The target is a MIP18 family-like domain-containing protein, with the sequence: MNNNDTVLDALSEVVDPEMGISVTELGLIYGVERKQGHVEVTMTLTSPGCPVAPEIMAAVHRAALSVEDVESVHVNLTFSPVWNPRIHATEDAQMELGVF

The starting binder is a nanobody (VHH), with the sequence: EVQLVESGGGVVQPGGSLRLSCAASGFTISTSVMYWYRQAAGIERELIASITILGKTYYVKSVKGRFTISRDNSENTMYLQMNSLRAEDTGLYYCAKLQPVYSDEPYLALQLPFYWGQGTLVTVSS

Predicted structure:
Amino acid sequence: MNNNDTVLDALSEVVDPEMGISVTELGLIYGVERKQGHVEVTMTLTSPGCPVAPEIMAAVHRAALSVEDVESVHVNLTFSPVWNPRIHATEDAQMELGVF
Amino acid sequence: EVQLVESGGGVVQPGGSLRLSCAASGFTISTSVMYWYRQAAGIERELIASITILGKTYYVKSVKGRFTISRDNSENTMYLQMNSLRAEDTGLYYCAKLQPVYSDEPYLALQLPFYWGQGTLVTVSS
């Protein structure tokens, strides 16, 4: 992996504790925008009523902030578009979720 | 400032091929989920293909096997290779990505709009 993907690599270590699958494999990260020392993460959750939403968002914030030369992070939570595992999740994640 | 510029549309006979381009600026294409939509006359825009940050591709049934989405990260450009074109593929083709909200509030859940390009017209006619 190259330095251009360093934030995404850090995010790949964040796991949805209900699913047991990385947020990047689930396709919950809709975008990462880096401008100088600031990172904007746009993400969703598997459902709007996710009880661990604050925990996941804090972990994403912490992971992005841990990256070299990152000075600030903002996490945008959105449910538009609605997360669809057939569109957003990797094939490995789809198999783990039982989505064929 | 985020901009998306589609190109590569044109007039082609049934069975022909076209390659559409979506040149992106103001963000890194490889770290955003990117979408292709199309709009036929009198119909709402419809999703036809997408590519995720990790490179997973999705196609609707009507184009699967005929269209291929790809990206060139060094050119910050997404492509749609369209083969075996049919009259029903005629329409205006758009690329799209979500528009983030830059806010002081750390966990505001919002309905985020897309950034859209201006579109590129594909006409399939004999």

The nanobody's CDR1 pairs with the target strand at Tyr30 to Glu33, and CDR2 reaches the helical target residues Arg86 to His88. CDR3 runs along the target strand at His74 to Thr78 and the loop that follows. Numbering is sequential along each chain and follows no antibody scheme. All structures are modelled, and the effects on binding are computed from them rather than measured.

## Variant 1: position 105

The nanobody carrying p.Glu105Asn in CDR3 is predicted to bind about as well as the start. Glu105 has a backbone hydrogen bond to target His74, whereas asparagine makes no lasting contact. Other contacts shift both ways: binder Tyr35 loses its bond to target His88, for example, while binder Ala109 gains target Phe79. The start remains the running best.

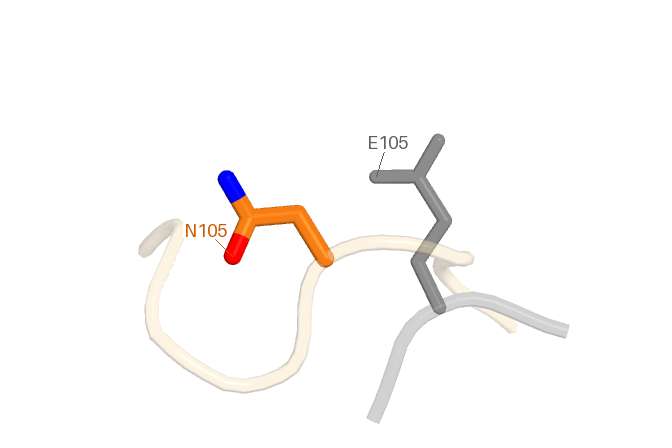
Close-up of p.Glu105Asn, with the old side chain gray and the new one orange; target residues, otherwise blue, are too distant to be drawn. The close-ups each come from a single predicted structure, whose polar contacts are dashed; a bond that most other predictions lack is treated as absent in the text.

## Variant 2: positions 98 and 103

Together, p.Leu98Ile and p.Ser103Lys in CDR3 leave predicted binding essentially unchanged. Leu98 lies against target Tyr30 and Pro81, and isoleucine retains only Pro81. Ser103 grazes target His74, while lysine finds no steady partner. Although binder residues 105, 107 and 109 also lose contacts, the pair is tolerated. Neither substitution is kept.

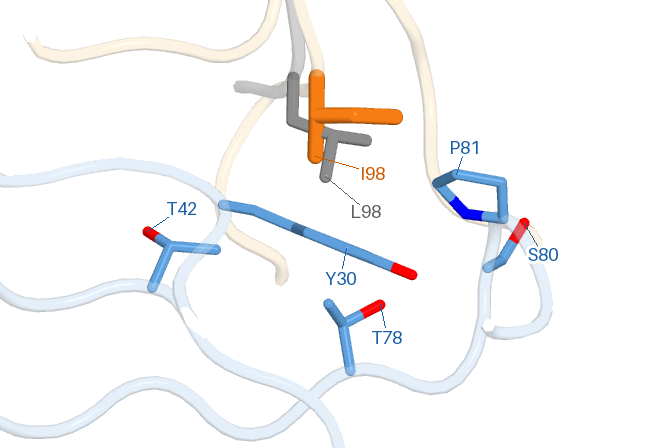
The p.Leu98Ile substitution beside target Tyr30, Thr78 and Pro81.

## Variant 3: position 52

With p.Thr52Tyr in CDR2, the nanobody is predicted to bind worse. Thr52 rests against target His88, but the tyrosine variant cannot be placed reliably, so its contacts are unknown. An aromatic ring may be too large for the space that threonine occupies. Thr52 stays.

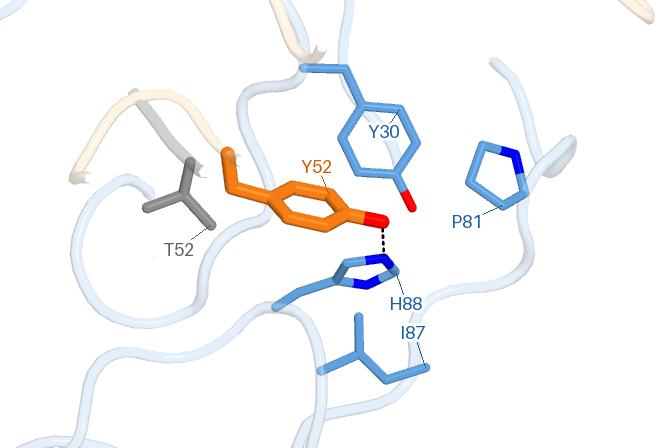
The p.Thr52Tyr substitution with target Tyr30, Pro81, Ile87 and His88.

## Variant 4: position 112

The CDR3 substitution p.Leu112Asn makes little difference to predicted binding and is not retained. Leucine's packing against target Thr78 gives way to a hydrogen bond, plausibly an even trade, since threonine offers both a methyl and a hydroxyl group. Binder Ile53 gains contact with target Tyr30 and Gly31, while some CDR3 contacts disappear.

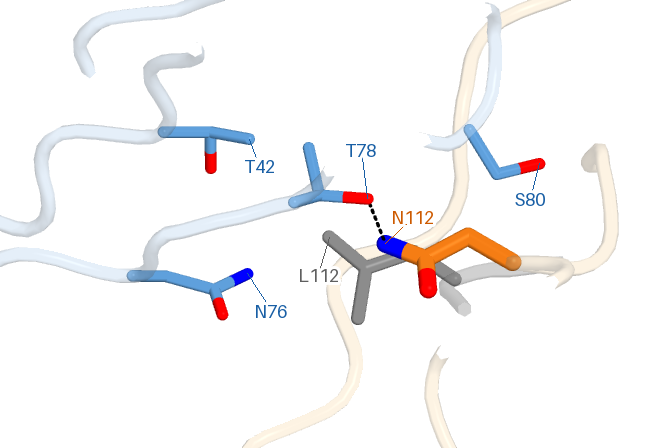
The p.Leu112Asn substitution near target Asn76, Thr78 and Ser80.

## Variant 5: position 50

The p.Ser50Lys variant, altered in CDR2, is predicted to bind far more weakly. Ser50 only brushes target Ile87, and no dependable binding arrangement emerges with lysine. With so little contact to lose, the likelier cause is the difficulty of fitting a long, charged side chain beside a hydrophobic residue. Serine remains.

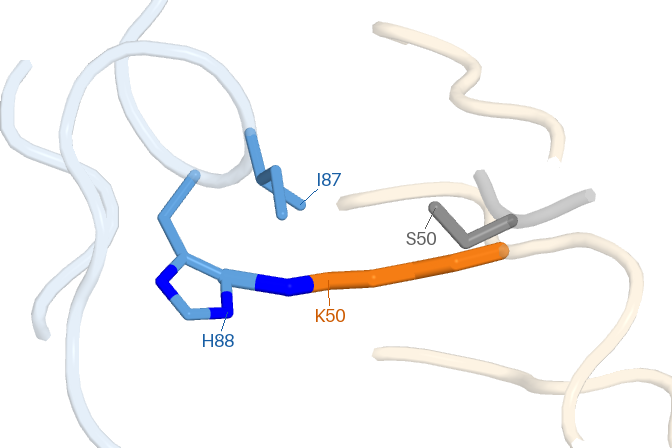
The p.Ser50Lys substitution beside target Ile87 and His88.

## Variant 6: position 33

Introducing p.Val33Lys in CDR1 gives a nanobody predicted to bind much worse. Val33 forms a main-chain hydrogen bond with target Tyr30 and also sits against that residue. The lysine variant's placement is uncertain, but replacing a compact, strand-favoring hydrophobic residue with a flexible charged one could disturb both interactions. The start is still the running best.

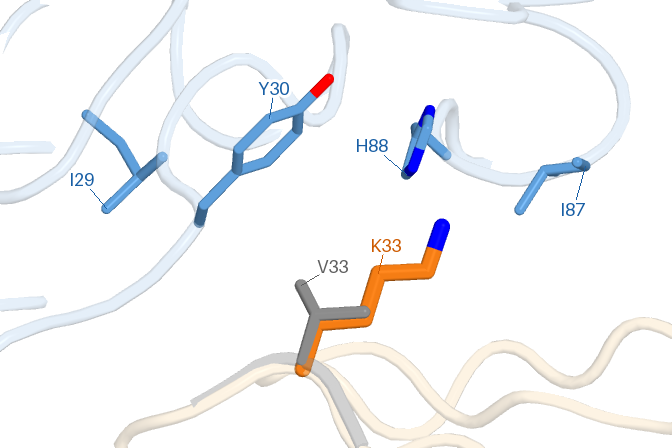
The p.Val33Lys variant laid onto the earlier design's pose, with target Ile29, Tyr30, Ile87 and His88.

## Variant 7: position 109

With p.Ala109Val in CDR3, the nanobody is predicted to bind more tightly. Both alanine and valine contact target Leu77, so no new partner accounts for the gain. Valine probably covers more of the leucine's hydrophobic surface, and its branched shape may favor the extended backbone here. This variant becomes the running best.

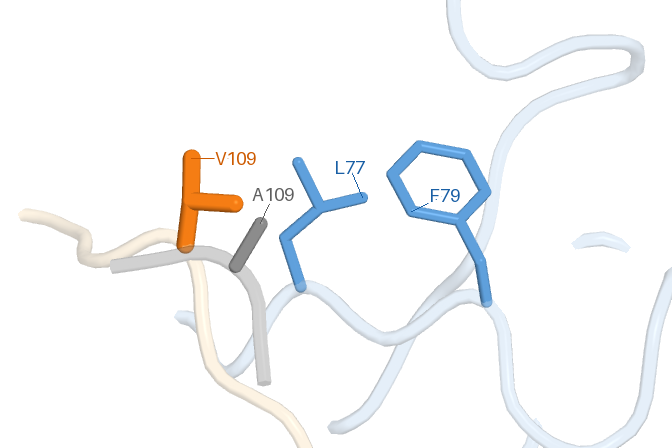
The p.Ala109Val substitution next to target Leu77 and Phe79.

## Variant 8: position 32

Adding p.Ser32Arg in CDR1 yields a variant predicted to bind far worse than the running best. Ser32 makes only marginal contact with target Tyr30, Gly31 and Glu33, and the arginine variant has no reliable modelled position. Its charge could complement that glutamate, but its bulk may not fit so close to the target strand. The substitution is dropped.

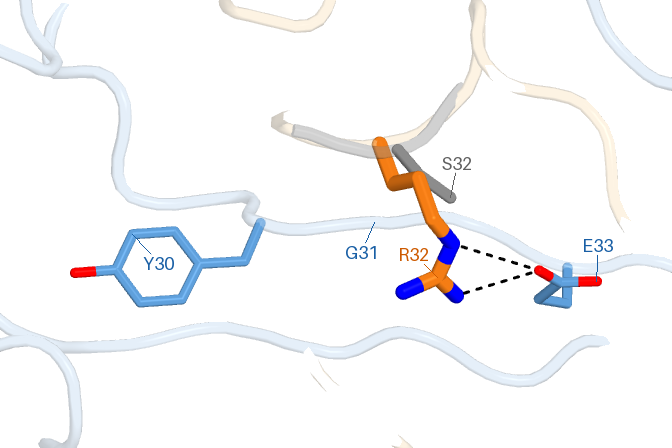
The p.Ser32Arg substitution with target Tyr30, Gly31 and Glu33.

## Variant 9: position 108

The CDR3 variant p.Leu108Ser is predicted to bind far more tightly. Serine preserves leucine's contact with target His74 and its main-chain pairing with target Val75 and Leu77, and adds hydrogen bonds to target His74 and Asn76. A small hydroxyl side chain seems to suit this polar face of the strand better than a hydrocarbon.

Other hydrogen bonds rearrange: the backbones of binder Ser103 and Leu110 gain bonds to target Glu40 and Asn76, respectively, while binder Thr28, Val101 and Glu105 lose bonds. The running best now carries Ser108 and Val109.

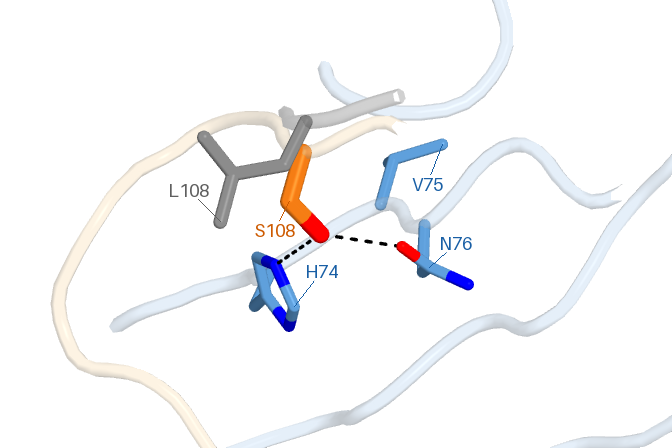
The p.Leu108Ser substitution alongside target His74, Val75 and Asn76.

## Variant 10: positions 32 and 98

Combining p.Ser32Asn in CDR1 with p.Leu98Val in CDR3 produces a nanobody predicted to bind better. Asn32 hydrogen-bonds to target Glu33, which serine scarcely reaches, and Val98 keeps target Pro81 but gives up Tyr30. Target Glu33 also gains a bond from the backbone of binder Thr28 and loses its salt bridge to binder Lys97. The new bonds may explain the gain, but neither substitution is tested alone. Both enter the running best.

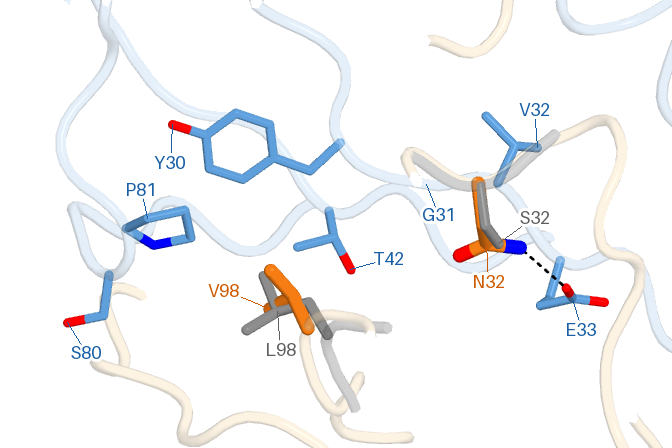
The p.Ser32Asn and p.Leu98Val substitutions with target residues including Tyr30, Glu33 and Pro81.

## Variant 11: positions 58 and 100

A variant with p.Tyr58Leu in CDR2 and p.Pro100Arg in CDR3 is predicted to bind more weakly. Tyr58 spans target Arg86 and Ile87, whereas leucine reaches only Ile87. Pro100 skims target Thr42; arginine instead lies against target Glu33, which loses its hydrogen bond to binder Asn32. Reduced packing, competition for the glutamate or a looser loop could each contribute. Neither substitution is carried forward.

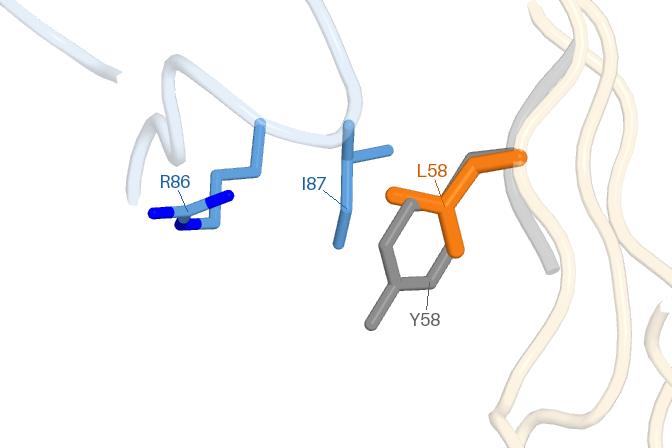
The p.Tyr58Leu substitution beside target Arg86 and Ile87.

## Variant 12: position 108

Predicted binding holds steady with p.Ser108Thr. Threonine maintains the hydrogen bond to target His74 and the main-chain pairing, and it bonds to target Asn76, which serine only rests against in the running best. This agrees with a preference for a small hydroxyl side chain, with room for an extra methyl group. Ser108 stays.

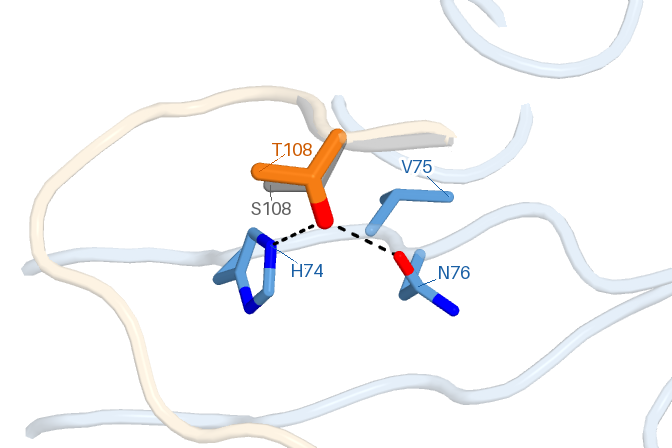
The p.Ser108Thr substitution alongside target His74, Val75 and Asn76.

## Variant 13: position 35

The nanobody with p.Tyr35Glu in CDR1 is predicted to bind worse. Tyr35 hydrogen-bonds to target His88, but glutamate hardly contacts it, probably because it is too short. Binder Tyr58 also loses target Arg86, and a new backbone bond from binder Leu112 to target Ser80 apparently does not compensate. Tyrosine is retained.

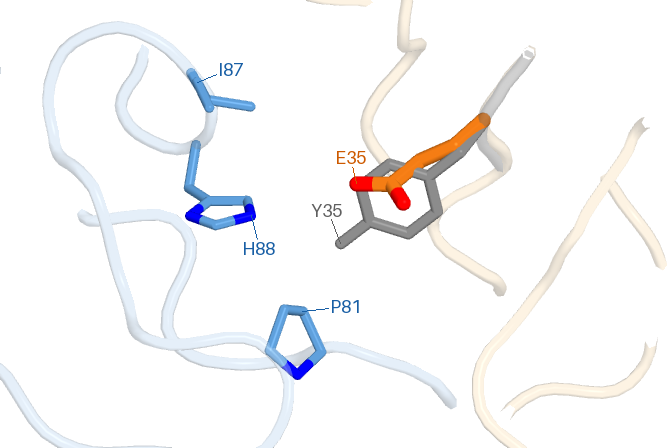
The p.Tyr35Glu substitution near target Pro81, Ile87 and His88.

## Variant 14: position 31

In CDR1, p.Thr31Ser has no appreciable effect on predicted binding. Serine gives up threonine's packing against target Leu8 and Val32 and its side-chain bond to the Val32 backbone. It keeps the main-chain pairing and gains a hydrogen bond to target Asn4, which may offset those losses. The running best is unchanged.

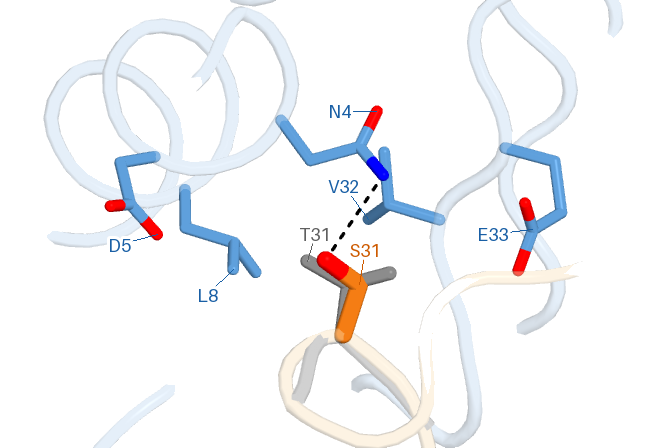
The p.Thr31Ser substitution with target Asn4, Leu8 and Val32.

## Variant 15: position 103

The p.Ser103Arg variant, altered in CDR3, is predicted to bind about as tightly as the running best. Arginine retains the backbone hydrogen bond to target Glu40 and the contact with target His74, but not the bond to target His38. Bonding through the backbone may make this position tolerant of a long side chain. Ser103 remains.

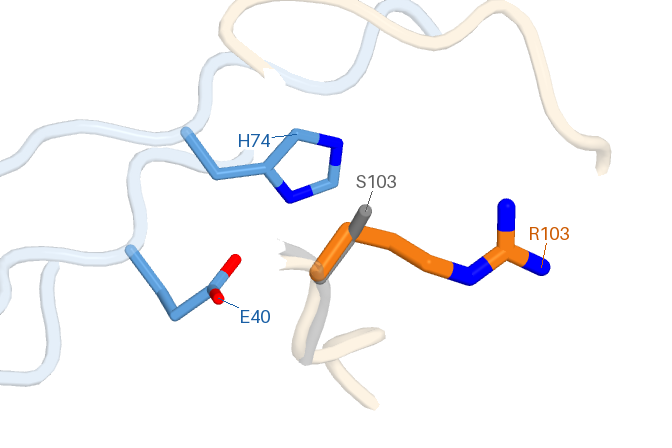
The p.Ser103Arg substitution next to target Glu40 and His74.

## Variant 16: position 58

With p.Tyr58Glu in CDR2, predicted binding is much the same. Like tyrosine, glutamate lies against target Arg86 and Ile87, though no salt bridge to the arginine appears. Binder Lys56 gains contact with target Ala89. An aromatic ring thus seems dispensable here, but the substitution is not adopted.

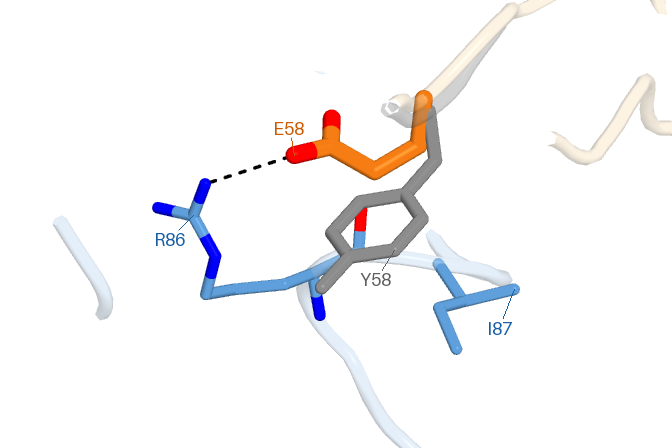
The p.Tyr58Glu substitution beside target Arg86 and Ile87.

## Variant 17: position 110

Placing p.Leu110Asp in CDR3 gives a variant predicted to bind more weakly. The Leu110 backbone hydrogen-bonds to target Asn76, Leu77 and Thr78, whereas aspartate holds no stable contact. Binder Asn32 and Val101 also lose hydrogen bonds. Aspartate is charged and a poor strand former, so it may pull the backbone out of alignment. Leu110 is kept.

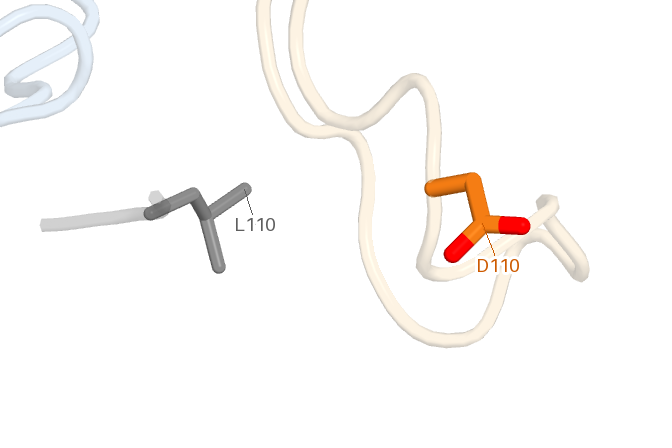
Close-up of p.Leu110Asp, with the old binder laid onto the new pose and no target residue near enough to be drawn.

## The resulting design

The overall best is variant 10, which carries p.Ser32Asn, p.Leu98Val, p.Leu108Ser and p.Ala109Val and is predicted to bind far better than the start. Its interface is modelled with confidence.

Its sequence is: EVQLVESGGGVVQPGGSLRLSCAASGFTISTNVMYWYRQAAGIERELIASITILGKTYYVKSVKGRFTISRDNSENTMYLQMNSLRAEDTGLYYCAKVQPVYSDEPYSVLQLPFYWGQGTLVTVSS

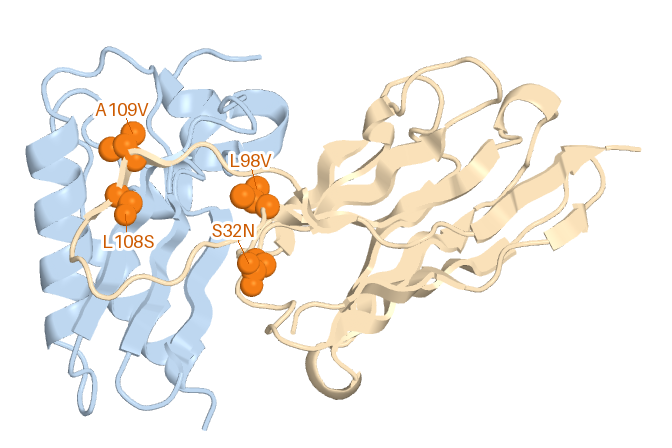
The whole final complex, with the target pale blue, the binder pale orange and the side chains that differ from the start as orange spheres.

## What the target wants from a binder

The predictions favor a binder that pairs its backbone with the target strands at Val75 to Leu77 and at Tyr30 to Val32. In CDR3, they favor serine or threonine at 108 facing target His74 and Asn76, valine over alanine at 109 against target Leu77, and leucine over aspartate at 110. In CDR1, they favor valine at 33 against target Tyr30 and tyrosine at 35 to reach target His88. Binder Asn32, bonded to target Glu33, and binder Val98, against target Pro81, are supported only as a pair.

The main things to avoid are long, positively charged side chains at binder positions 32, 33 and 50, which bring the largest predicted losses. Tyrosine at 52, acidic residues at 35 or 110, and Leu58 combined with Arg100 are also disfavored. Binder positions 31, 58, 103, 105 and 112 accept the single substitutions tried there with little change in predicted binding.